# Fitting a nanobody to the loops of a deltaproteobacterial protein

Let's begin with the surface the nanobody covers: a patch of neighbouring loops on a low-complexity protein from Deltaproteobacteria. Asparagines and serines offer hydrogen bonds, an arginine supplies positive charge, and alanine, cysteine and tyrosine provide places for nonpolar contact. Every structure and binding outcome here is a computational prediction, not a measurement.

Here is the target: MAELNKDKFEEMVRNGEITPNVSLNGLDLRESNLRSAFLVGANMSGSKLQNSNLACANLESADLEGADLRGCNLSYTSFRNANLKNANLKKAYFEYTDFRGANLQGTNFEDTSGQKIV

And here is the starting nanobody: EVQLVESGGGLVQPGGSLRLSCTTSTSLFDLDLVGWYRQAPGKQRELVASIPGSGRIRYADSMKGRFTISRDNARNTVFLEMNNLTTEDTAVYYCNAKNYWGLFEDENYWGQGTQVTVSS

Predicted complex (target, then binder):
Amino acid sequence: MAELNKDKFEEMVRNGEITPNVSLNGLDLRESNLRSAFLVGANMSGSKLQNSNLACANLESADLEGADLRGCNLSYTSFRNANLKNANLKKAYFEYTDFRGANLQGTNFEDTSGQKIV
Amino acid sequence: EVQLVESGGGLVQPGGSLRLSCTTSTSLFDLDLVGWYRQAPGKQRELVASIPGSGRIRYADSMKGRFTISRDNARNTVFLEMNNLTTEDTAVYYCNAKNYWGLFEDENYWGQGTQVTVSS
């Protein structure tokens, strides 16, 4: 379990303090503002991210298995080579969202909108 | 208010090259996304290329490796290098910057546009 809370994590994102492969699995980040976040290789499996702003974030190679991304803004978000197995993206918004190389086995795309790249 | 000033457009023959510049009034690090769109007569404005703050550079599929977007952070300038131009690249090219402040609180800033005309 990560030692961070939502507010501290958002502050670190704004200040550019996140390093590759940060461990955040299971963390409750609902309704967080993570725009342009650098999250390459982050361990976010099982994370609660419902209704969060991830626009322009870099989640390349991140582990998001079983993560809950319902209602997120994923405009220009990169999930290249990310593990999204069993992740829930129901009602997420896409705009040039990049899923190339991602593991999408069991990923829920119900009621999503916008343009994605697979 | 972010101001965007484009330059570098003009008339070029098919097969030619141009370099467009866009200088922003704020640090590029304060913008979530900076990029280029174009609008040909009678068509909708379309993405050409964009540089997000931390994601991968995006190109429209029609560019087919002919265009390169880059930036000079010290000069707050974004460039579009366009090679092997054809008449179908004729359009007004607009610099655009975006911030996504909240889930539905985004802002768009547009330059005045620079004309690119590809003609023999």
């Amino acid at each position: 379990m990560a030692e961070l809370n939502k507010d501290k994590f958002e502050e670190m994102v704004r200040n550019g303090e996140i390093t590759p492969n940060v461990s955040l699995n299971g963390l409750d980040l609902r309704e967080s503002n993570l725009r342009s976040a650098f999250l390459v290789g982050a361990n976010m499996s099982g994370s609660k991210l419902q209704n969060s702003n991830l626009a322009c974030a870099n989640l390349e190679s991140a582990d998001l298995e079983g993560a809950d991304l319902r209602g997120c803004n994923l405009s220009y978000t990169s999930f290249r080579n990310a593990n999204l197995k069993n992740a829930n993206l129901k009602k997420a918004y896409f705009e040039y969202t990049d899923f190339r190389g991602a593991n999408l086995q069991g990923t829920n795309f119900e009621d999503t909108s916008g343009q994605k790249i697979v | 208010e972010v101001q965007l000033v484009e330059s570098g457009g003009g008339l070029v023959q098919p097969g030619g090259s141009l370099r467009l510049s866009c200088t922003t009034s704020t640090s590029l690090f304060d913008l979530d996304l900076v990029g280029w769109y174009r609008q040909a007569p009678g068509k909708q404005r379309e993405l050409v290329a964009s540089i997000p703050g931390s994601g991968r550079i995006r190109y429209a599929d029609s560019m087919k490796g002919r265009f390169t977007i880059s930036r000079d952070n010290a000069r707050n300038t974004v460039f579009l290098e366009m090679n092997n131009l054809t008449t179908e690249d004729t359009a007004v090219y607009y610099c655009n910057a975006k911030n996504y402040w909240g889930l539905f609180e985004d802002e768009n800033y547009w330059g005045q546009g620079t004309q690119v005309t590809v003609s023999s």

Numbering is sequential along each chain, with no antibody scheme. In the binder's CDR1, Asp32 forms a salt bridge with target Arg35. CDR2 lies along target Cys56, Asn58 and Tyr76. In CDR3, Tyr100 rests on target Ala55, Cys56 and Ser75. We compare each mutant with the working design, the best one so far.

## 1. P52T+R58V

P52T+R58V outperforms the starting nanobody in silico by a wide margin and becomes the working design. Binder Pro52 only grazes target Cys56, whereas threonine sits against target Tyr76. Binder Val58 gives up arginine's hydrogen bond to the target's Tyr96 backbone, but touches both Tyr76 and Tyr96.

Nearby, binder Arg56 gains bonds to both tyrosines' backbones and a salt bridge with target Asp98, while binder Tyr37 and Ser54 lose hydrogen bonds. Compact, branched side chains may suit this aromatic patch, though we cannot credit either change alone.

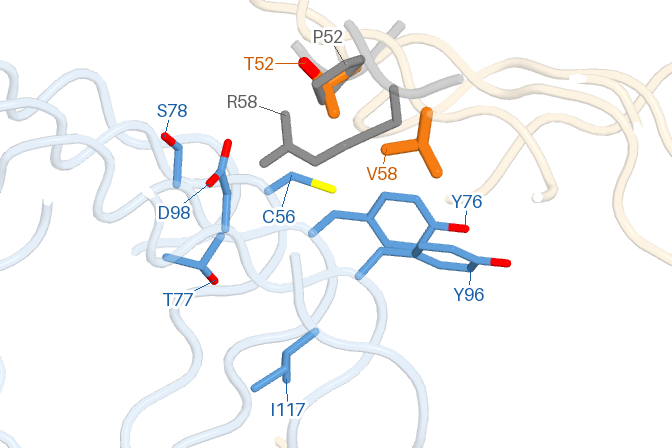
P52T+R58V, with old side chains in gray, new ones in orange, and target residues including Cys56, Tyr76 and Tyr96 in blue. These views use one predicted model apiece and draw its polar contacts as dashes; some don't hold up in repeat predictions, and the text doesn't count them.

## 2. L33N+Y100I

With L33N+Y100I, the mutant severely underperforms in silico. No reliable complex emerges, so we can only reason from what is removed: binder Leu33 against target Tyr76, and binder Tyr100 across target Ala55, Cys56 and Ser75. A polar amide and a smaller, branched side chain may cover these surfaces poorly.

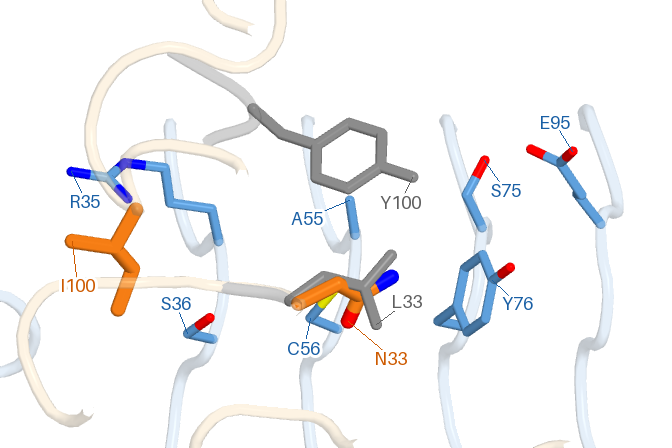
L33N+Y100I laid onto the working design's pose, near target Ala55, Cys56, Ser75 and Tyr76.

## 3. R56V+W101P

Next comes R56V+W101P, which outperforms the working design in silico, and both changes carry forward. Binder position 56 trades its backbone bonds and the salt bridge to target Asp98 for close contact with target Asn58 and Ser78. Where binder Trp101 leans on target Arg35, proline bonds to it through the backbone, keeping the bond to target Asn33.

Binder Leu33 and Ser54 gain contact with target Cys56, although binder Val58 leaves target Tyr76 and binder Asp61 loses its salt bridge to target Lys116. Perhaps the smaller side chains let the loops settle closer, with proline also stiffening CDR3.

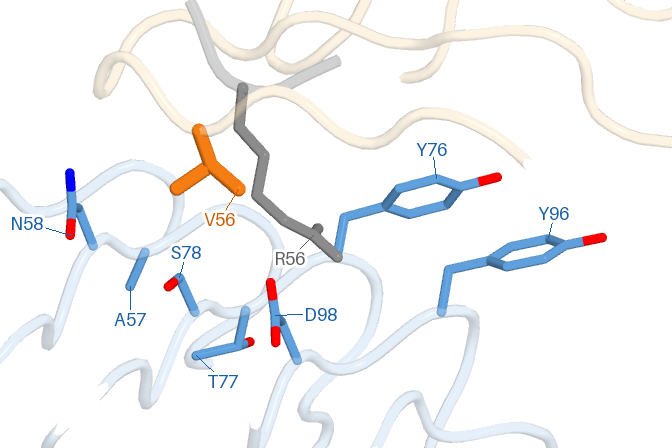
R56V among target Asn58, Tyr76, Ser78, Tyr96 and Asp98.

## 4. V56R+Y100E+G102N

V56R+Y100E+G102N underperforms heavily in silico. Its placement on the target is uncertain. Arginine at binder position 56 is compatible with earlier complexes, so suspicion falls on CDR3. Glutamate puts a charge where the ring covers target Ala55 and Cys56, and replacing glycine could disturb the backbone bond to target Asn53.

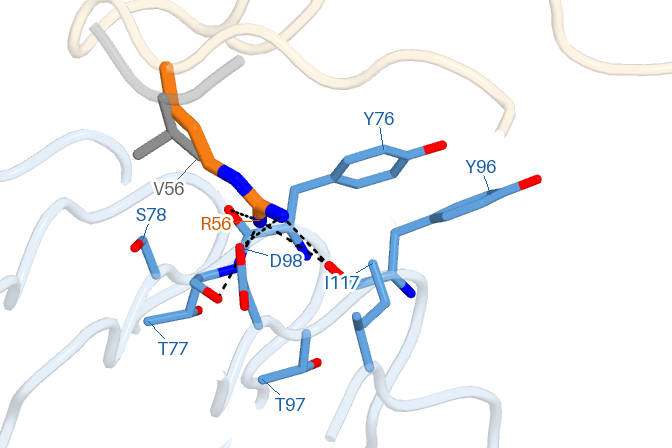
V56R beside target Tyr76, Ser78, Tyr96 and Asp98.

## 5. D32Y+Y100E+P101Y

In silico, D32Y+Y100E+P101Y greatly underperforms the working design. We have no dependable new contacts to inspect. Tyrosine cannot reproduce binder Asp32's salt bridge with target Arg35, while CDR3 loses both the ring at 100 and proline's rigidity at 101. Any of these might unsettle the interface.

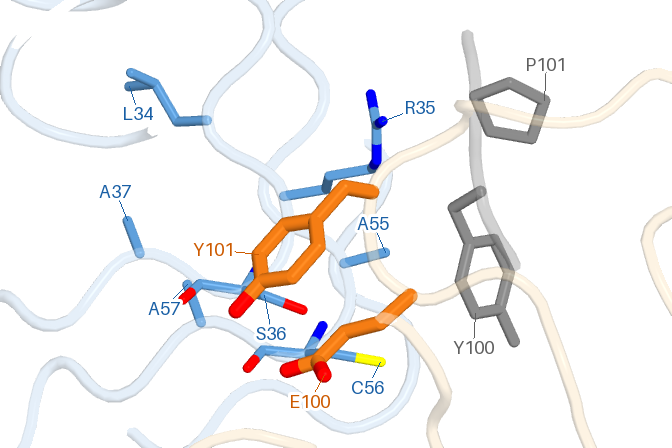
Y100E+P101Y superimposed on the working design's pose, near target Arg35, Ser36, Ala55 and Cys56.

## 6. S54D+G55D+I57L

The CDR2 mutant S54D+G55D+I57L underperforms sharply in silico. Binder Ser54 fits against target Ser36 and bonds to the backbone of target Cys56. Aspartate gives up those contacts, lying against target Phe38 and Asn58 and bonding to the latter. Binder Asp55 and Leu57 find no lasting partner.

A carboxylate cannot donate a hydrogen bond as serine does, which may explain part of the loss. Removing glycine could also strain the turn.

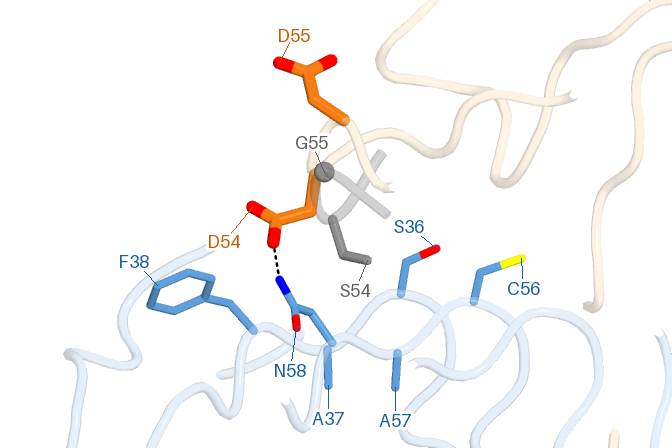
S54D+G55D with target Ser36, Phe38, Cys56 and Asn58.

## 7. T52W+S54T

Now take T52W+S54T, which underperforms in silico by a long way. Binder Thr52 now rests on target Cys56, whereas tryptophan reaches across target Tyr76, Thr77 and Ser78. Binder Thr54 touches target Ser36 and Asn58 but lacks serine's hydrogen bonds, and binder Asp32 fits less closely against target Arg35. The added bulk plausibly pushes CDR2 out of bonding position.

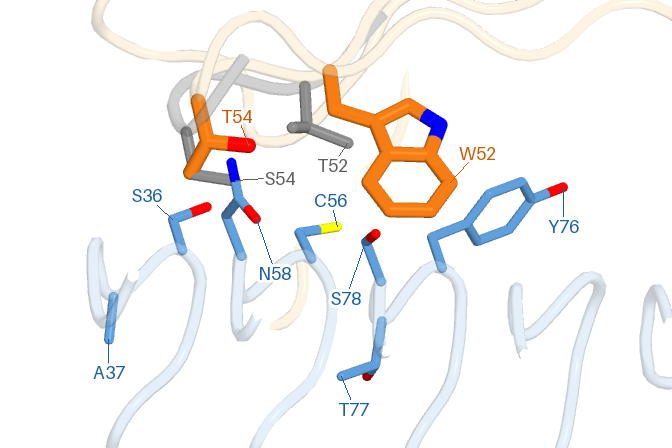
T52W+S54T alongside target Ser36, Cys56, Asn58 and Tyr76.

## 8. D30R+N99R

D30R+N99R underperforms the working design in silico. Binder position 30 has no regular contact before or after. Binder Asn99 has none either, but arginine there brings a positive charge near target Arg35. Binder Leu33 also slips off target Cys56, and binder Lys98 off target Tyr76. Repulsion between the arginines is a reasonable explanation.

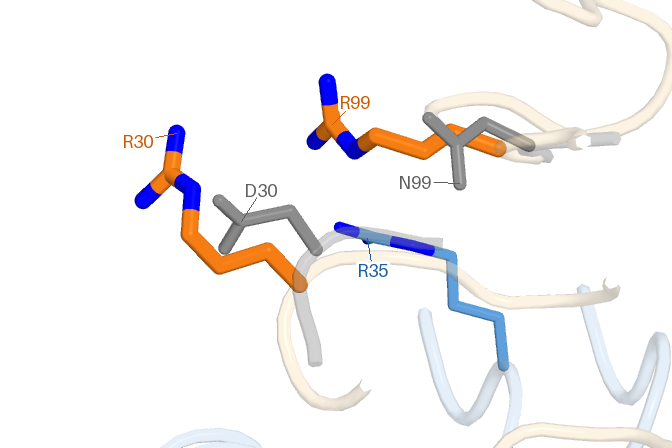
D30R+N99R with target Arg35.

## 9. D30R+N108D

D30R+N108D roughly matches the working design in silico and is not kept. Neither binder position engages the target, with either side chain. Since D30R is tolerated here, N99R looks the likelier cause of the previous loss, although neither is tested alone.

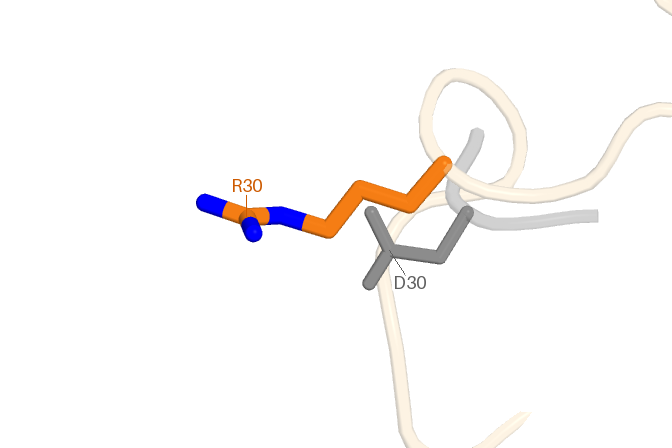
D30R, with no target residue near enough to draw.

## 10. G53L+I57T+D106V

With G53L+I57T+D106V, the mutant outperforms in silico and becomes our working design. Binder Gly53 has no consistent target contact, but leucine reaches target Ser36. Binder positions 57 and 106 stay out of the interface. Extra coverage of Ser36 is the visible gain, yet the other changes could contribute through loop shape.

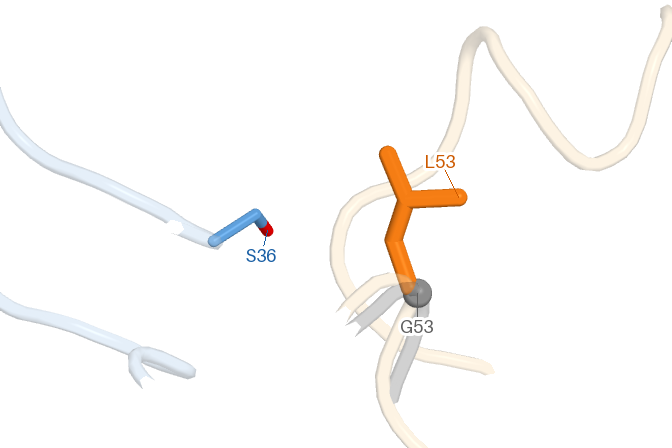
G53L next to target Ser36.

## 11. D32S+V58I+G102H

The combination D32S+V58I+G102H underperforms in silico. Binder Ser32 still touches target Cys56, but loses aspartate's salt bridge to target Arg35 and hydrogen bond to target Ser36. Binder His102 merely brushes target Asn53, where glycine makes a backbone bond.

There are gains: binder Ile58 extends to target Ile117, and binder Pro101 bonds to target Arg35. They apparently cannot repay the lost polar contacts.

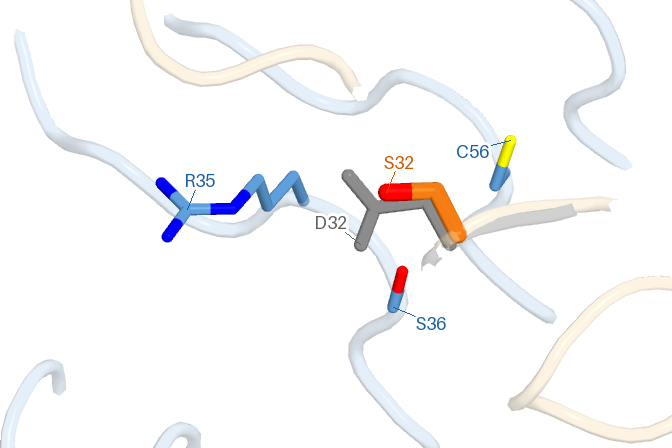
D32S facing target Arg35, Ser36 and Cys56.

## 12. L33V+Y100K

L33V+Y100K underperforms by a large margin in silico. Binder Val33 keeps leucine's partners, target Cys56 and Tyr76. Binder Lys100 reaches target Tyr76 and forms a salt bridge with target Glu95, but abandons tyrosine's contacts with target Arg35 and Cys56. Binder Tyr37, Pro101 and Leu103 lose contacts too. A new charge pair seems a poor exchange for a broad ring that may steady its neighbours.

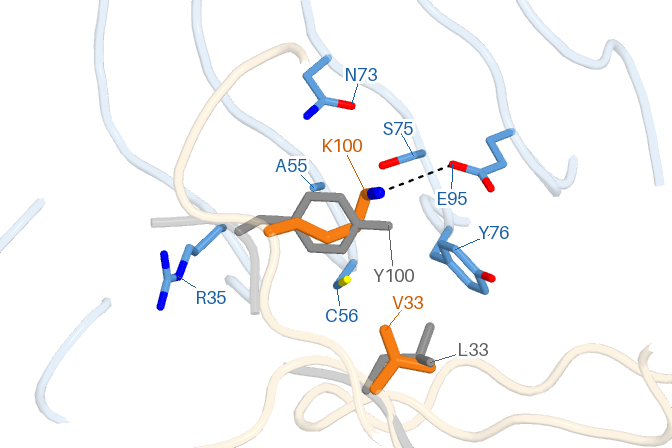
L33V+Y100K amid target Arg35, Cys56, Tyr76 and Glu95.

## 13. V56I+Y100Q+P101Y

In silico, V56I+Y100Q+P101Y strongly underperforms. Binder Ile56 retains valine's contacts and adds target Thr77. Binder Gln100 keeps the backbone bond to target Asn53, but covers only Ala55 of tyrosine's patch on the target.

Binder Tyr101 leans on target Arg35, and its backbone bond moves from target Asn33 to Asn53, which binder Gly102 releases. Binder Leu103 shifts from target Asn51 toward Tyr93. I read this as CDR3 sliding into a less favorable position.

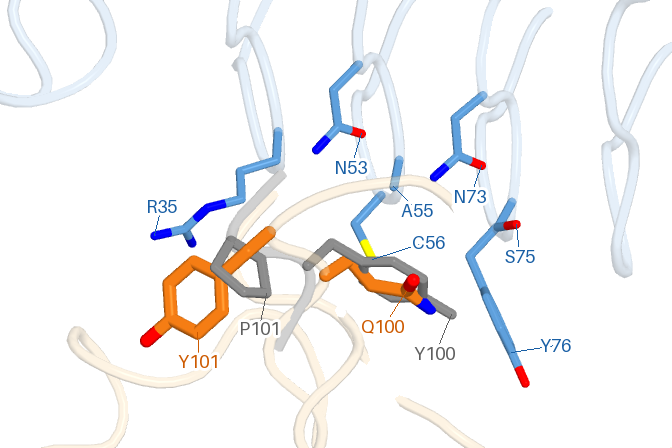
Y100Q+P101Y near target Arg35, Asn53, Ala55 and Cys56.

## 14. G55N+V56N

G55N+V56N comes out about level in silico, so the working design stands. Binder Asn55 loses glycine's faint contact with target Asn58. Binder Asn56 fits against target Asn58 and Ser78 as valine does, adding hydrogen bonds to that asparagine and to the backbones of target Ala57 and Tyr76. Meanwhile, binder Ser54 leaves target Ser36. The new bonds may only offset that loss and the cost of stripping water from an amide.

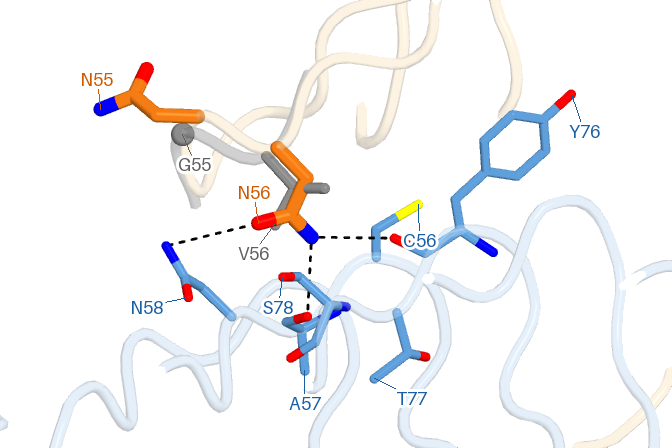
G55N+V56N beside target Ala57, Asn58, Tyr76 and Ser78.

## 15. D32F+Y100A+L103Q

D32F+Y100A+L103Q drastically underperforms in silico. The prediction settles on no trustworthy arrangement. The changes remove the charge facing target Arg35 and the ring over target Ala55 and Cys56. They also replace binder Leu103, which nestles among target Asn51, Asn53 and Asn73. We cannot tell which loss matters most.

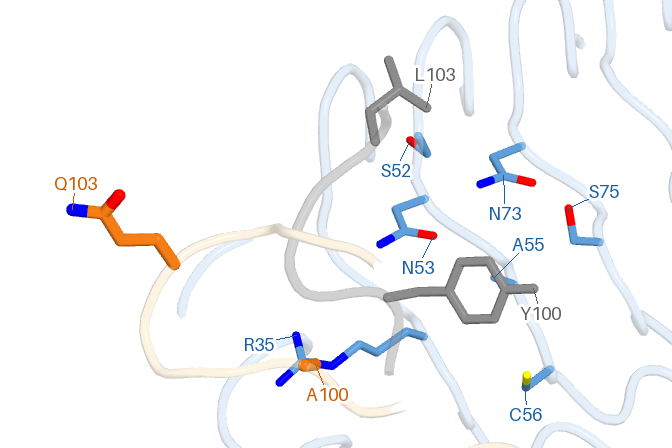
Y100A+L103Q overlaid on the working design's pose, with target Asn53, Ala55, Cys56 and Asn73.

## 16. T52V+Y100L+P101W

With T52V+Y100L+P101W, the mutant underperforms severely in silico. Binder Val52 preserves threonine's contact with target Cys56. Binder Leu100 covers target Ala55 and Cys56 but misses Arg35 and Ser75. Binder Trp101 rests on target Arg35 and bonds to target Asn53 instead of Asn33, while binder Leu33, Tyr37 and Ser54 shed contacts. Hydrophobicity alone may be insufficient at position 100, though losing proline could matter too.

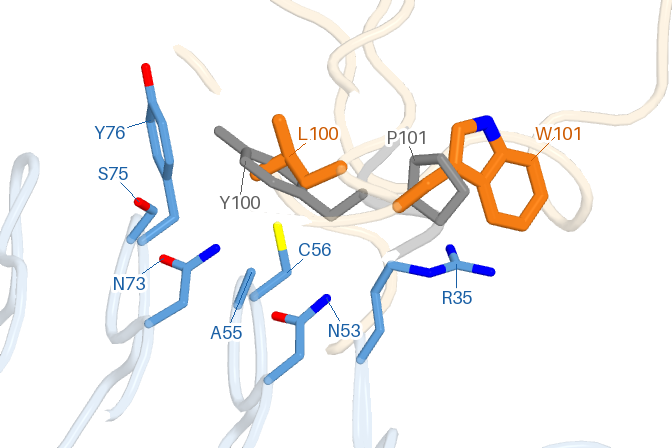
Y100L+P101W among target Arg35, Asn53, Ala55, Cys56 and Ser75.

## What this target wants from a binder

The best design overall is mutant 10, carrying P52T+G53L+R56V+I57T+R58V+W101P+D106V. It far outperforms the start in silico, and its interface is predicted with confidence.

Its sequence is: EVQLVESGGGLVQPGGSLRLSCTTSTSLFDLDLVGWYRQAPGKQRELVASITLSGVTVYADSMKGRFTISRDNARNTVFLEMNNLTTEDTAVYYCNAKNYPGLFEVENYWGQGTQVTVSS

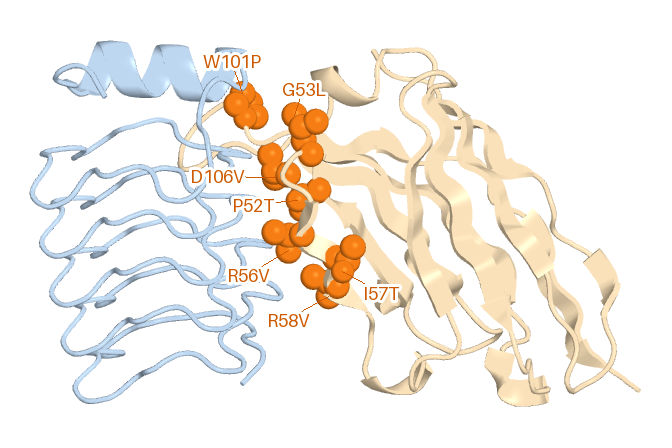
The whole final complex, with the target pale blue, the binder pale orange and side chains that differ from the start as orange spheres.

In CDR3, the predictions favor binder Tyr100 spread across target Arg35, Ala55, Cys56 and Ser75. Every mutant replacing it fares far worse, though always with other changes present. Beside it, they favor Pro101, Gly102 and Leu103, whose backbones bond to target Asn33, Asn53 and Asn73 respectively.

In CDR1, they favor acidic Asp32 opposite target Arg35 and nonpolar Leu33 against target Cys56 and Tyr76. The binder's framework adds Tyr37, bonded to target Tyr76, and Leu47, against target Tyr96.

In CDR2, the preference is mostly for compact side chains: Thr52 on target Cys56, Ser54 bonding to the target backbone, valine or asparagine at 56, and Val58 on target Tyr96. There is room for leucine at 53, over target Ser36.

For predicted binding, avoid crowding binder positions 52 and 54, making the 54–55 turn acidic, replacing Gly102, or placing positive charge near target Arg35. Above all, the predictions favor preserving this close fit over trading it for an extra salt bridge.